# Minibinder replacements against an SRPBCC family protein

The target is an SRPBCC family protein from Gammaproteobacteria.

Target sequence: MFAAKIERVIDKPIQDVFRLLSDHANYTDYPGVERAELLEEGTNERNGKGALRVIGAGPLEFVERITAFERPFRMDYHIESAKPFHIEHTKGEIKLIQQGSGTKVVWETAGYFTLPILGPLFDRLLQAKIGSAFGGILKGIANK

Starting binder sequence: DEIIYLILAASNGNVKLSREDVKSIVSFMRNMFMSSDSSDDSDDDDDDEDAEEEIEKILDEMLETLYEIEEKQ

In silico complex, binder last:
Amino acid sequence: MFAAKIERVIDKPIQDVFRLLSDHANYTDYPGVERAELLEEGTNERNGKGALRVIGAGPLEFVERITAFERPFRMDYHIESAKPFHIEHTKGEIKLIQQGSGTKVVWETAGYFTLPILGPLFDRLLQAKIGSAFGGILKGIANK
Amino acid sequence: DEIIYLILAASNGNVKLSREDVKSIVSFMRNMFMSSDSSDDSDDDDDDEDAEEEIEKILDEMLETLYEIEEKQ
Repeated sequence: MFAAKIERVIDKPIQDVFRLLSDHANYTDYPGVERAELLEEGTNERNGKGALRVIGAGPLEFVERITAFERPFRMDYHIESAKPFHIEHTKGEIKLIQQGSGTKVVWETAGYFTLPILGPLFDRLLQAKIGSAFGGILKGIANK
Repeated sequence: DEIIYLILAASNGNVKLSREDVKSIVSFMRNMFMSSDSSDDSDDDDDDEDAEEEIEKILDEMLETLYEIEEKQ
């Protein structure tokens, strides 16, 4: 099982940080993200609850549903499918907290690779990588 | 693409792996999880050494696991 919690304070207003985090189709602006598409629009907002996105990071591709959307404080997501290796995703939460003139972002994810025998090793590989991957996205948002 | 098929088949016990196949799988996994692309133009100020060391340990374990599968076939 992989599980990570990344925290970063971004020197931007909470509404701006939330807008950038929810800007699904433009995630290719960030390091390590090579593909980003909005496949289905959300119910009330284009990028909101019910939206379906594709995020590609190298050979890994994740199709993710936005499952909660509480502007500007919270966005939850669920990996519905992953390629080339299947994942069961058990937690995907992004929370924003206003902190002075800035924004604290708390990004949590958990799940496991279902591949027999090698799955636990893949979990450990992803666990080791998540910090730099999510940190790179948050750093990119901070620099916009 | 062939490497992904080999990983899936080997994990399910559906293919006999050569030593060369095992090396190719581990090399593919190293490229997937090592941060060489994200840090190739920058110096090491951020201190990602612990993450890379952990990834290398895990890749060594994967190599051993795949060799054990190969030897049992």

Every structure and binding outcome here comes from computation, not experiment.

## E61N

E61N is predicted to reduce affinity relative to the starting design. Binder Glu61, in helix 3, forms a salt bridge with target Arg124, whereas the shorter, neutral Asn finds no lasting partner. Binder Glu54 also loses its bridge to that arginine, and several hydrophobic contacts shift. Giving up the charge pairing with no substitute contact at position 61 may explain the decline. The starting design stays.

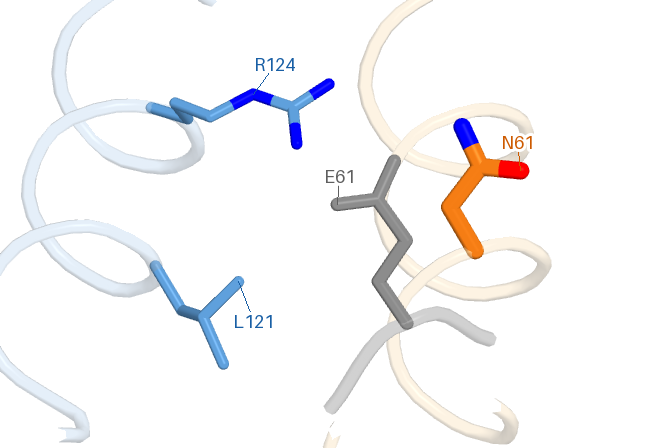
E61N beside target Leu121 and Arg124, with the old side chain gray, the new one orange and target residues blue. The close-ups each come from a single predicted structure, whose polar contacts are dashed; the text goes by what most predictions agree on, which may be fewer bonds.

## F33M, E54R and L59M

According to the model, F33M, E54R and L59M together likely leave binding unchanged. In helix 2, binder Phe33 lies against target Leu125 and Leu126; Met keeps the first and reaches target Lys129, adding a backbone hydrogen bond. In helix 3, binder Arg54 gives up the bridge to target Arg124, while binder Met59 still meets target Leu125. Gains and losses may cancel, and the candidate is not kept.

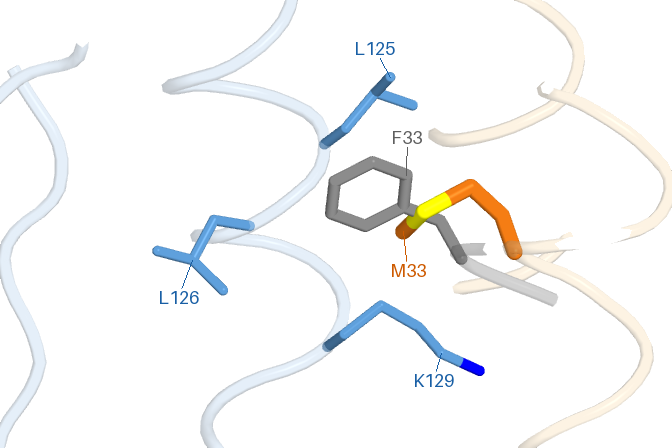
F33M with target Leu125, Leu126 and Lys129.

## F33I and E61L

F33I with E61L is expected to make a much looser binder than the starting design. Binder Ile33 contacts target Leu125 and Lys129 but loses Leu126. Binder Leu61 trades the bridge to target Arg124 for contact with target Leu121. The branched Ile may fit poorly, and the lost charge may add to the cost, but their effects cannot be separated. Both are dropped.

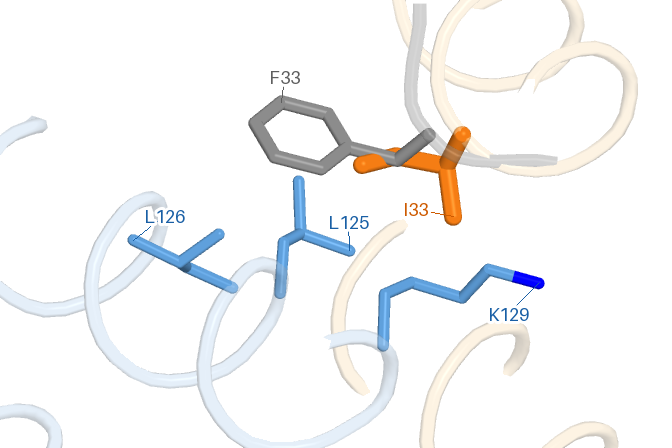
F33I with target Leu125, Leu126 and Lys129.

## E70K

In the predictions, the E70K variant looks like a better binder than the starting design. Neither Glu nor Lys at this helix 3 position stays in touch with the target, so the contacts do not explain the gain. Reducing the binder's strong negative charge is one possibility. This candidate becomes the best design so far.

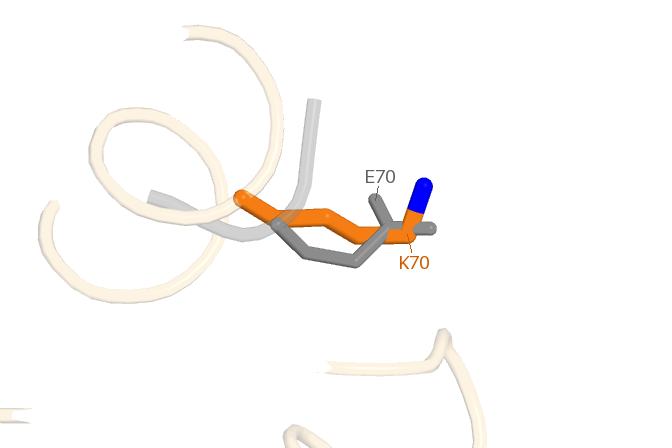
E70K, with no target residue near enough to draw.

## S11I and I55Y

With S11I and I55Y, computed binding falls far short of the best design so far. Binder Ser11, in helix 1, nestles against target Leu115, Pro116 and Leu118 and hydrogen-bonds to the proline's backbone. Ile keeps those neighbours without the bond. In helix 3, binder Tyr55 gains a hydrogen bond to the backbone of target Ala128 but loses target Leu125 and Lys129. Added bulk at either site could be responsible, and neither replacement is kept.

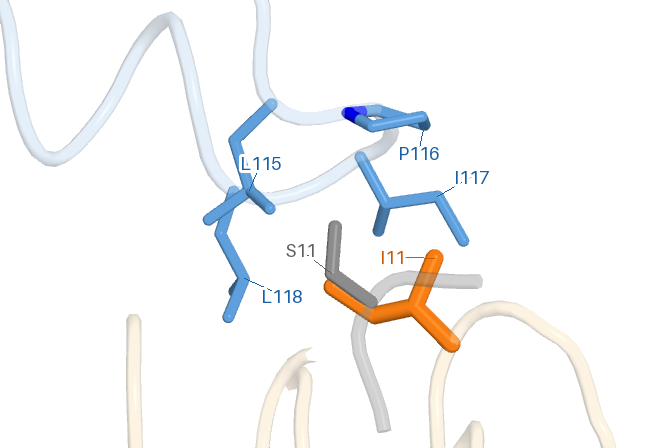
S11I beside target Leu115, Pro116, Ile117 and Leu118.

## I4V and I58V

I4V with I58V is a predicted winner over the best design so far. Binder Val4, in helix 1, retains target Pro84 and Phe85, and binder Val58, in helix 3, retains target Leu121, Arg124 and Leu125. Binder Glu54 newly meets target Ala128. Slightly smaller hydrophobic side chains may let the helices settle more comfortably, though neither replacement is tested alone. Both are carried forward.

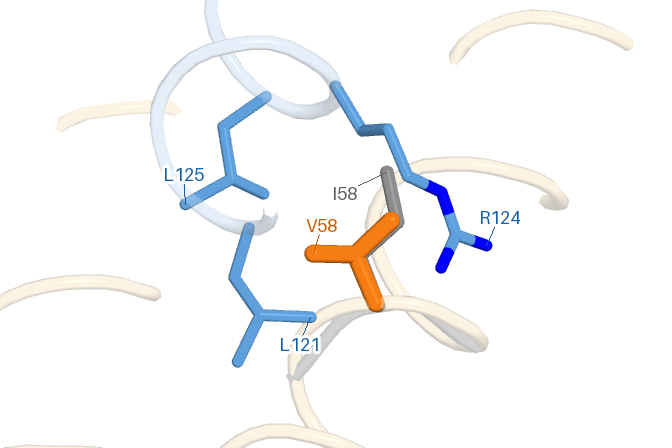
I58V with target Leu121, Arg124 and Leu125.

## L8K, D37I and M62L

Together, L8K, D37I and M62L enhance predicted affinity. In helix 1, binder Lys8 preserves the contacts with target Phe85 and Leu115 and adds a hydrogen bond to the backbone of target Pro84. Lysine can do both because its polar tip sits on a long hydrocarbon stem.

Binder Ile37, in a loop, grazes target Ser132. Binder Leu62, in helix 3, keeps target Leu121 but releases Phe122, which binder Ile7 now reaches. No single replacement can take the credit, and all three join the best design so far.

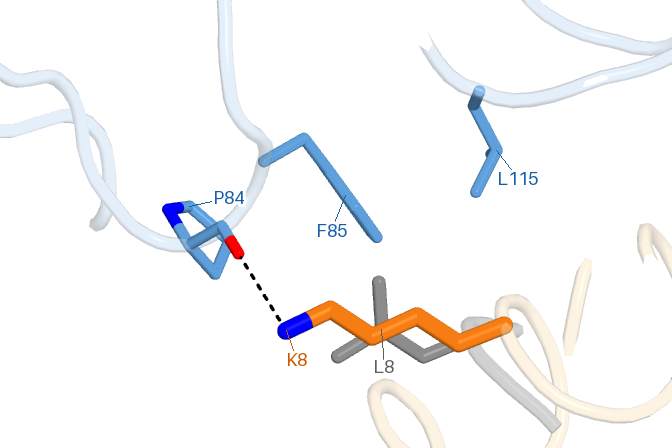
L8K with target Pro84, Phe85 and Leu115.

## D1S and M32L

The model suggests that D1S with M32L has no effect on binding. Binder position 1 has no stable target partner either way. In helix 2, binder Leu32 covers target Pro59, Leu60, Pro84 and Phe85 as Met did. Its backbone hydrogen bond to target Lys129 disappears, as does the bond from binder Lys8 to target Pro84, suggesting that neither is essential. The candidate is set aside.

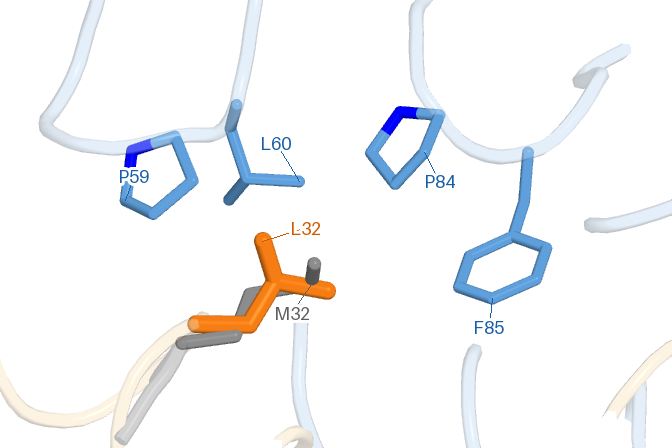
M32L with target Pro59, Leu60, Pro84 and Phe85.

## V4A, F33L and I55A

V4A, F33L and I55A are predicted to make the binder much looser than the best design so far. Binder Ala4 still meets target Pro84 and Phe85. However, binder Phe33 spans target Leu60, Leu125, Leu126 and Lys129, and Leu retains only Leu125. Binder Ala55 scarcely reaches target Leu125 and Ala128. Shrinking these side chains together probably leaves the hydrophobic interface underfilled. None is kept.

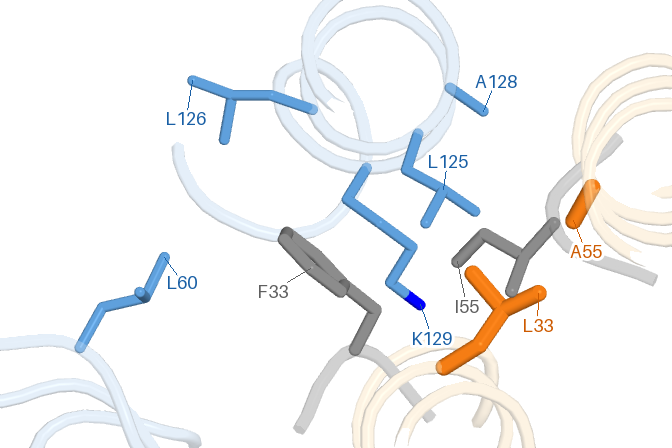
F33L and I55A with target Leu60, Leu125, Leu126, Ala128 and Lys129.

## S11A and M32L

As modelled, the S11A and M32L variant looks neither better nor worse than the best design so far. Binder Ala11 loses the hydrogen bond to target Pro116, and binder Leu32 loses the one to target Lys129. Both retain their nonpolar neighbours, which suggests that fit matters more here than these bonds. Neither replacement is adopted.

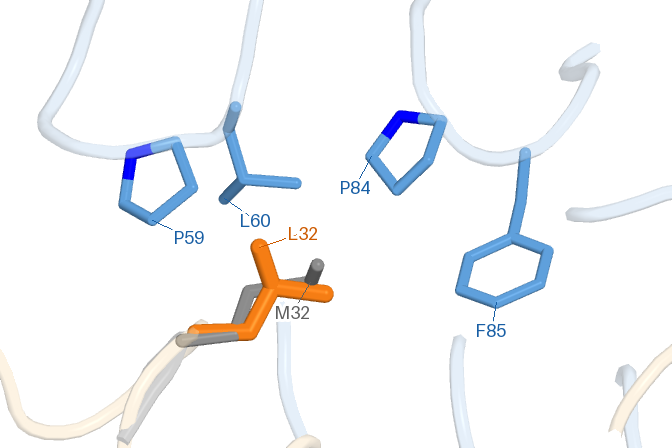
M32L against target Pro59, Leu60, Pro84 and Phe85.

## L62R

In predicted binding, L62R greatly underperforms the best design so far. Binder Arg62 still touches target Leu121, but the surrounding contacts rearrange: binder Thr65 loses that leucine, binder Met29 gains it, and binder Lys8 loses target Leu115. A likely cause is the cost of placing a charge against a hydrophobic patch, away from water. The binder keeps Leu62.

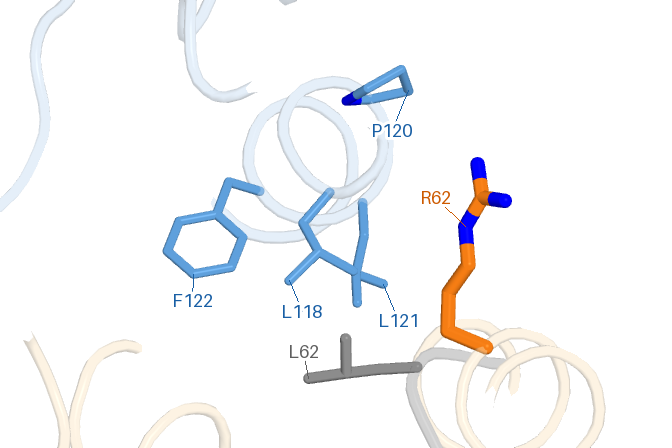
L62R with target Leu118, Pro120, Leu121 and Phe122.

## S11T

S11T counts as neutral for predicted binding. Binder Thr11 stays against target Leu115, Pro116 and Leu118 but, despite its hydroxyl, lacks serine's hydrogen bond. New contacts from binder Leu62 to target Leu118 and from binder Ile69 to target Ile117 may compensate. The binder retains Ser11.

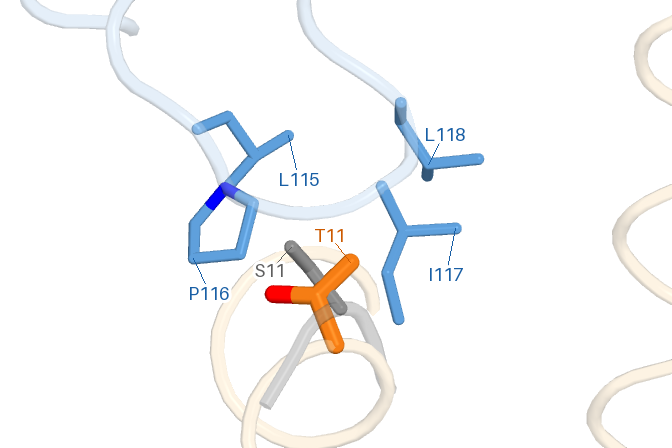
S11T beside target Leu115, Pro116, Ile117 and Leu118.

## K8L, D45Q and L59S

The combination of K8L, D45Q and L59S sharply reduces computed affinity. Binder Leu8 holds target Phe85 but loses Leu115 and the hydrogen bond to Pro84. Binder loop position 45 has no persistent contact before or after. Binder Leu59 rests on target Leu125, which the small, polar Ser no longer reaches. Thinner hydrophobic contact on helices 1 and 3 plausibly explains the drop, and the candidate is discarded.

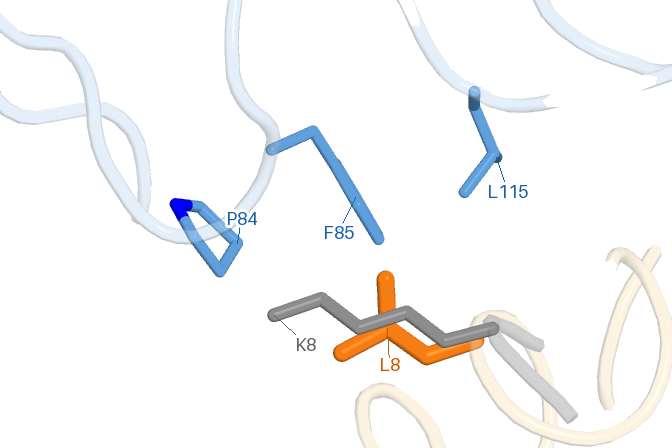
K8L with target Pro84, Phe85 and Leu115.

## D40E, D43R and D44L

By the model's account, D40E, D43R and D44L likely make no difference to binding. In this acidic binder loop, position 40 remains out of contact and position 43 only brushes target Lys139. Binder Leu44 loses the salt bridge to that lysine, while binder Asp47 gains one with target Arg8. The loop seems able to exchange partners cheaply. The replacements are not retained.

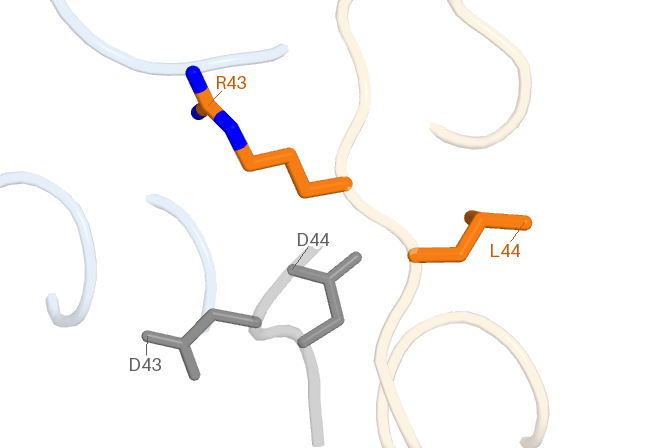
D43R and D44L, with the old binder laid onto the new pose and no target residue near enough to draw.

## L62K

L62K is expected to give a far looser binder than the best design so far. Binder Lys62 remains against target Leu121, and the same contacts shift as with Arg. Two positively charged side chains behaving alike strengthens the inference that this site needs a nonpolar residue. Binder Leu62 stays.

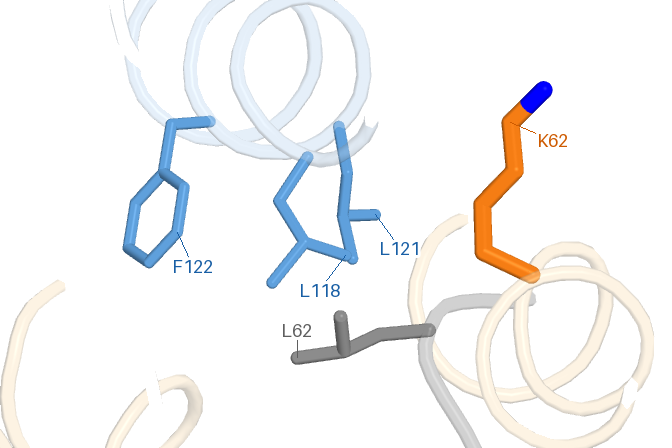
L62K with target Leu118, Leu121 and Phe122.

## M32L

On its own, M32L looks level with the best design so far in the predictions. Binder Leu32 again covers target Pro59, Leu60, Pro84 and Phe85 without the backbone hydrogen bond to target Lys129. Either hydrophobic side chain appears to fill this patch adequately, and the binder keeps Met32.

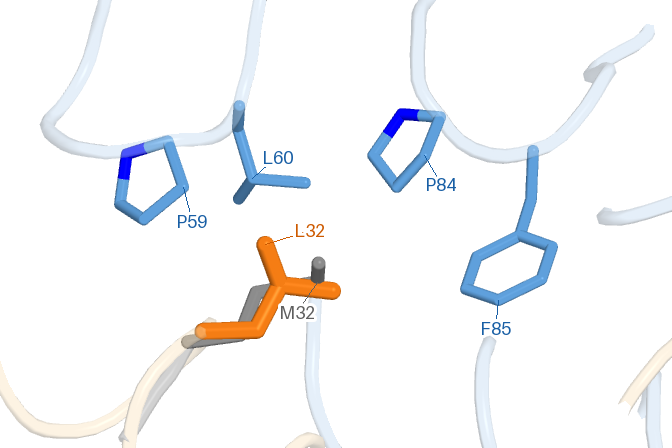
M32L among target Pro59, Leu60, Pro84 and Phe85.

## A51V and E61K

With A51V and E61K, modelled binding parallels the best design so far. In helix 3, binder Val51 makes fuller contact with target Ala128 than Ala does. Binder Lys61 loses the bridge to target Arg124 but lies against target Leu121, and binder Ile55 gains target Lys129. These additions may offset the lost charge pairing. Neither replacement is carried forward.

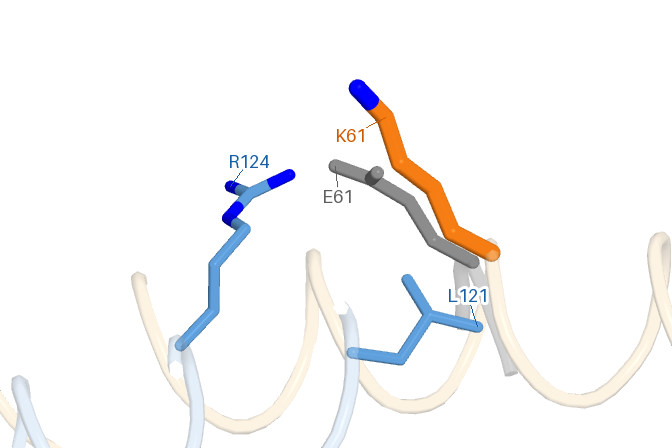
E61K with target Leu121 and Arg124.

## D44W

D44W comes out neutral for predicted binding. Binder Asp44 pairs with target Lys139, whereas Trp spreads across target Arg8, Leu138, Lys139 and Ala142. The broader contact brings no advantage, perhaps because this loop contributes little to the interface. The replacement is not kept.

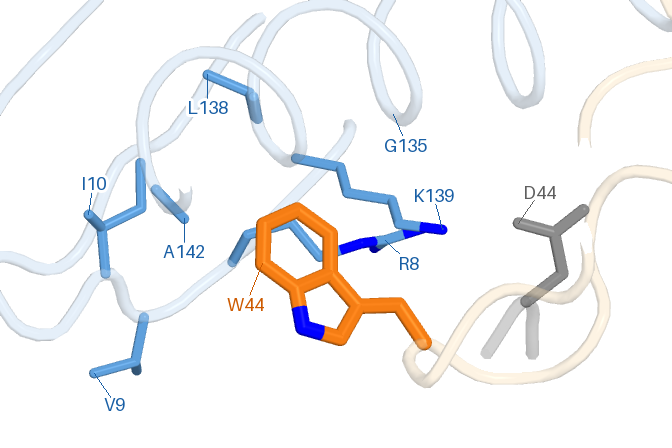
D44W near target Arg8, Leu138, Lys139 and Ala142, with the old binder laid onto the new pose.

## The final design

The overall best design carries I4V, L8K, D37I, I58V, M62L and E70K. It is predicted to bind far better than the starting design, and its interface is modelled with confidence.

Final binder sequence: DEIVYLIKAASNGNVKLSREDVKSIVSFMRNMFMSSISSDDSDDDDDDEDAEEEIEKVLDELLETLYEIKEKQ

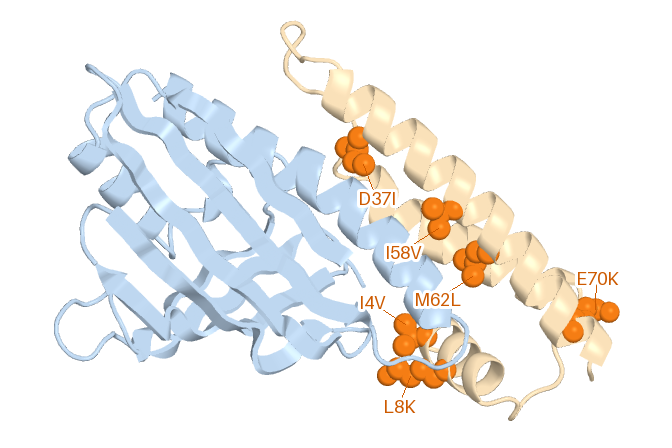
The final complex, with the target pale blue, the binder pale orange and side chains that differ from the start as orange spheres.

## What this target wants from a binder

The predictions favor a closely fitted hydrophobic face across all three binder helices. On helix 1, binder Val4, Ile7 and Lys8 gather around target Phe85, and a small residue at binder position 11 (Ser, Ala or Thr) suits the loop around target Pro116. On helix 2, binder position 32 accepts Met or Leu, while binder Phe33 spans target Leu60, Leu125 and Leu126. On helix 3, binder Ile55, Val58, Leu59 and Leu62 supply aliphatic side chains for target Leu121 and Leu125.

Binder Glu54 and Glu61 pair with target Arg124, although each can be exchanged without predicted loss in some combinations. Binder Lys70 is favored without a direct contact, and the acidic loop tolerates varied side chains.

The clearest things to avoid in the binder are a positive charge at position 62 and, less severely, Asn at 61. With less certainty, because they come only in combinations, the predictions also disfavor Ile or Leu at 33, Ala or Tyr at 55, Ile at 11 and Ser at 59.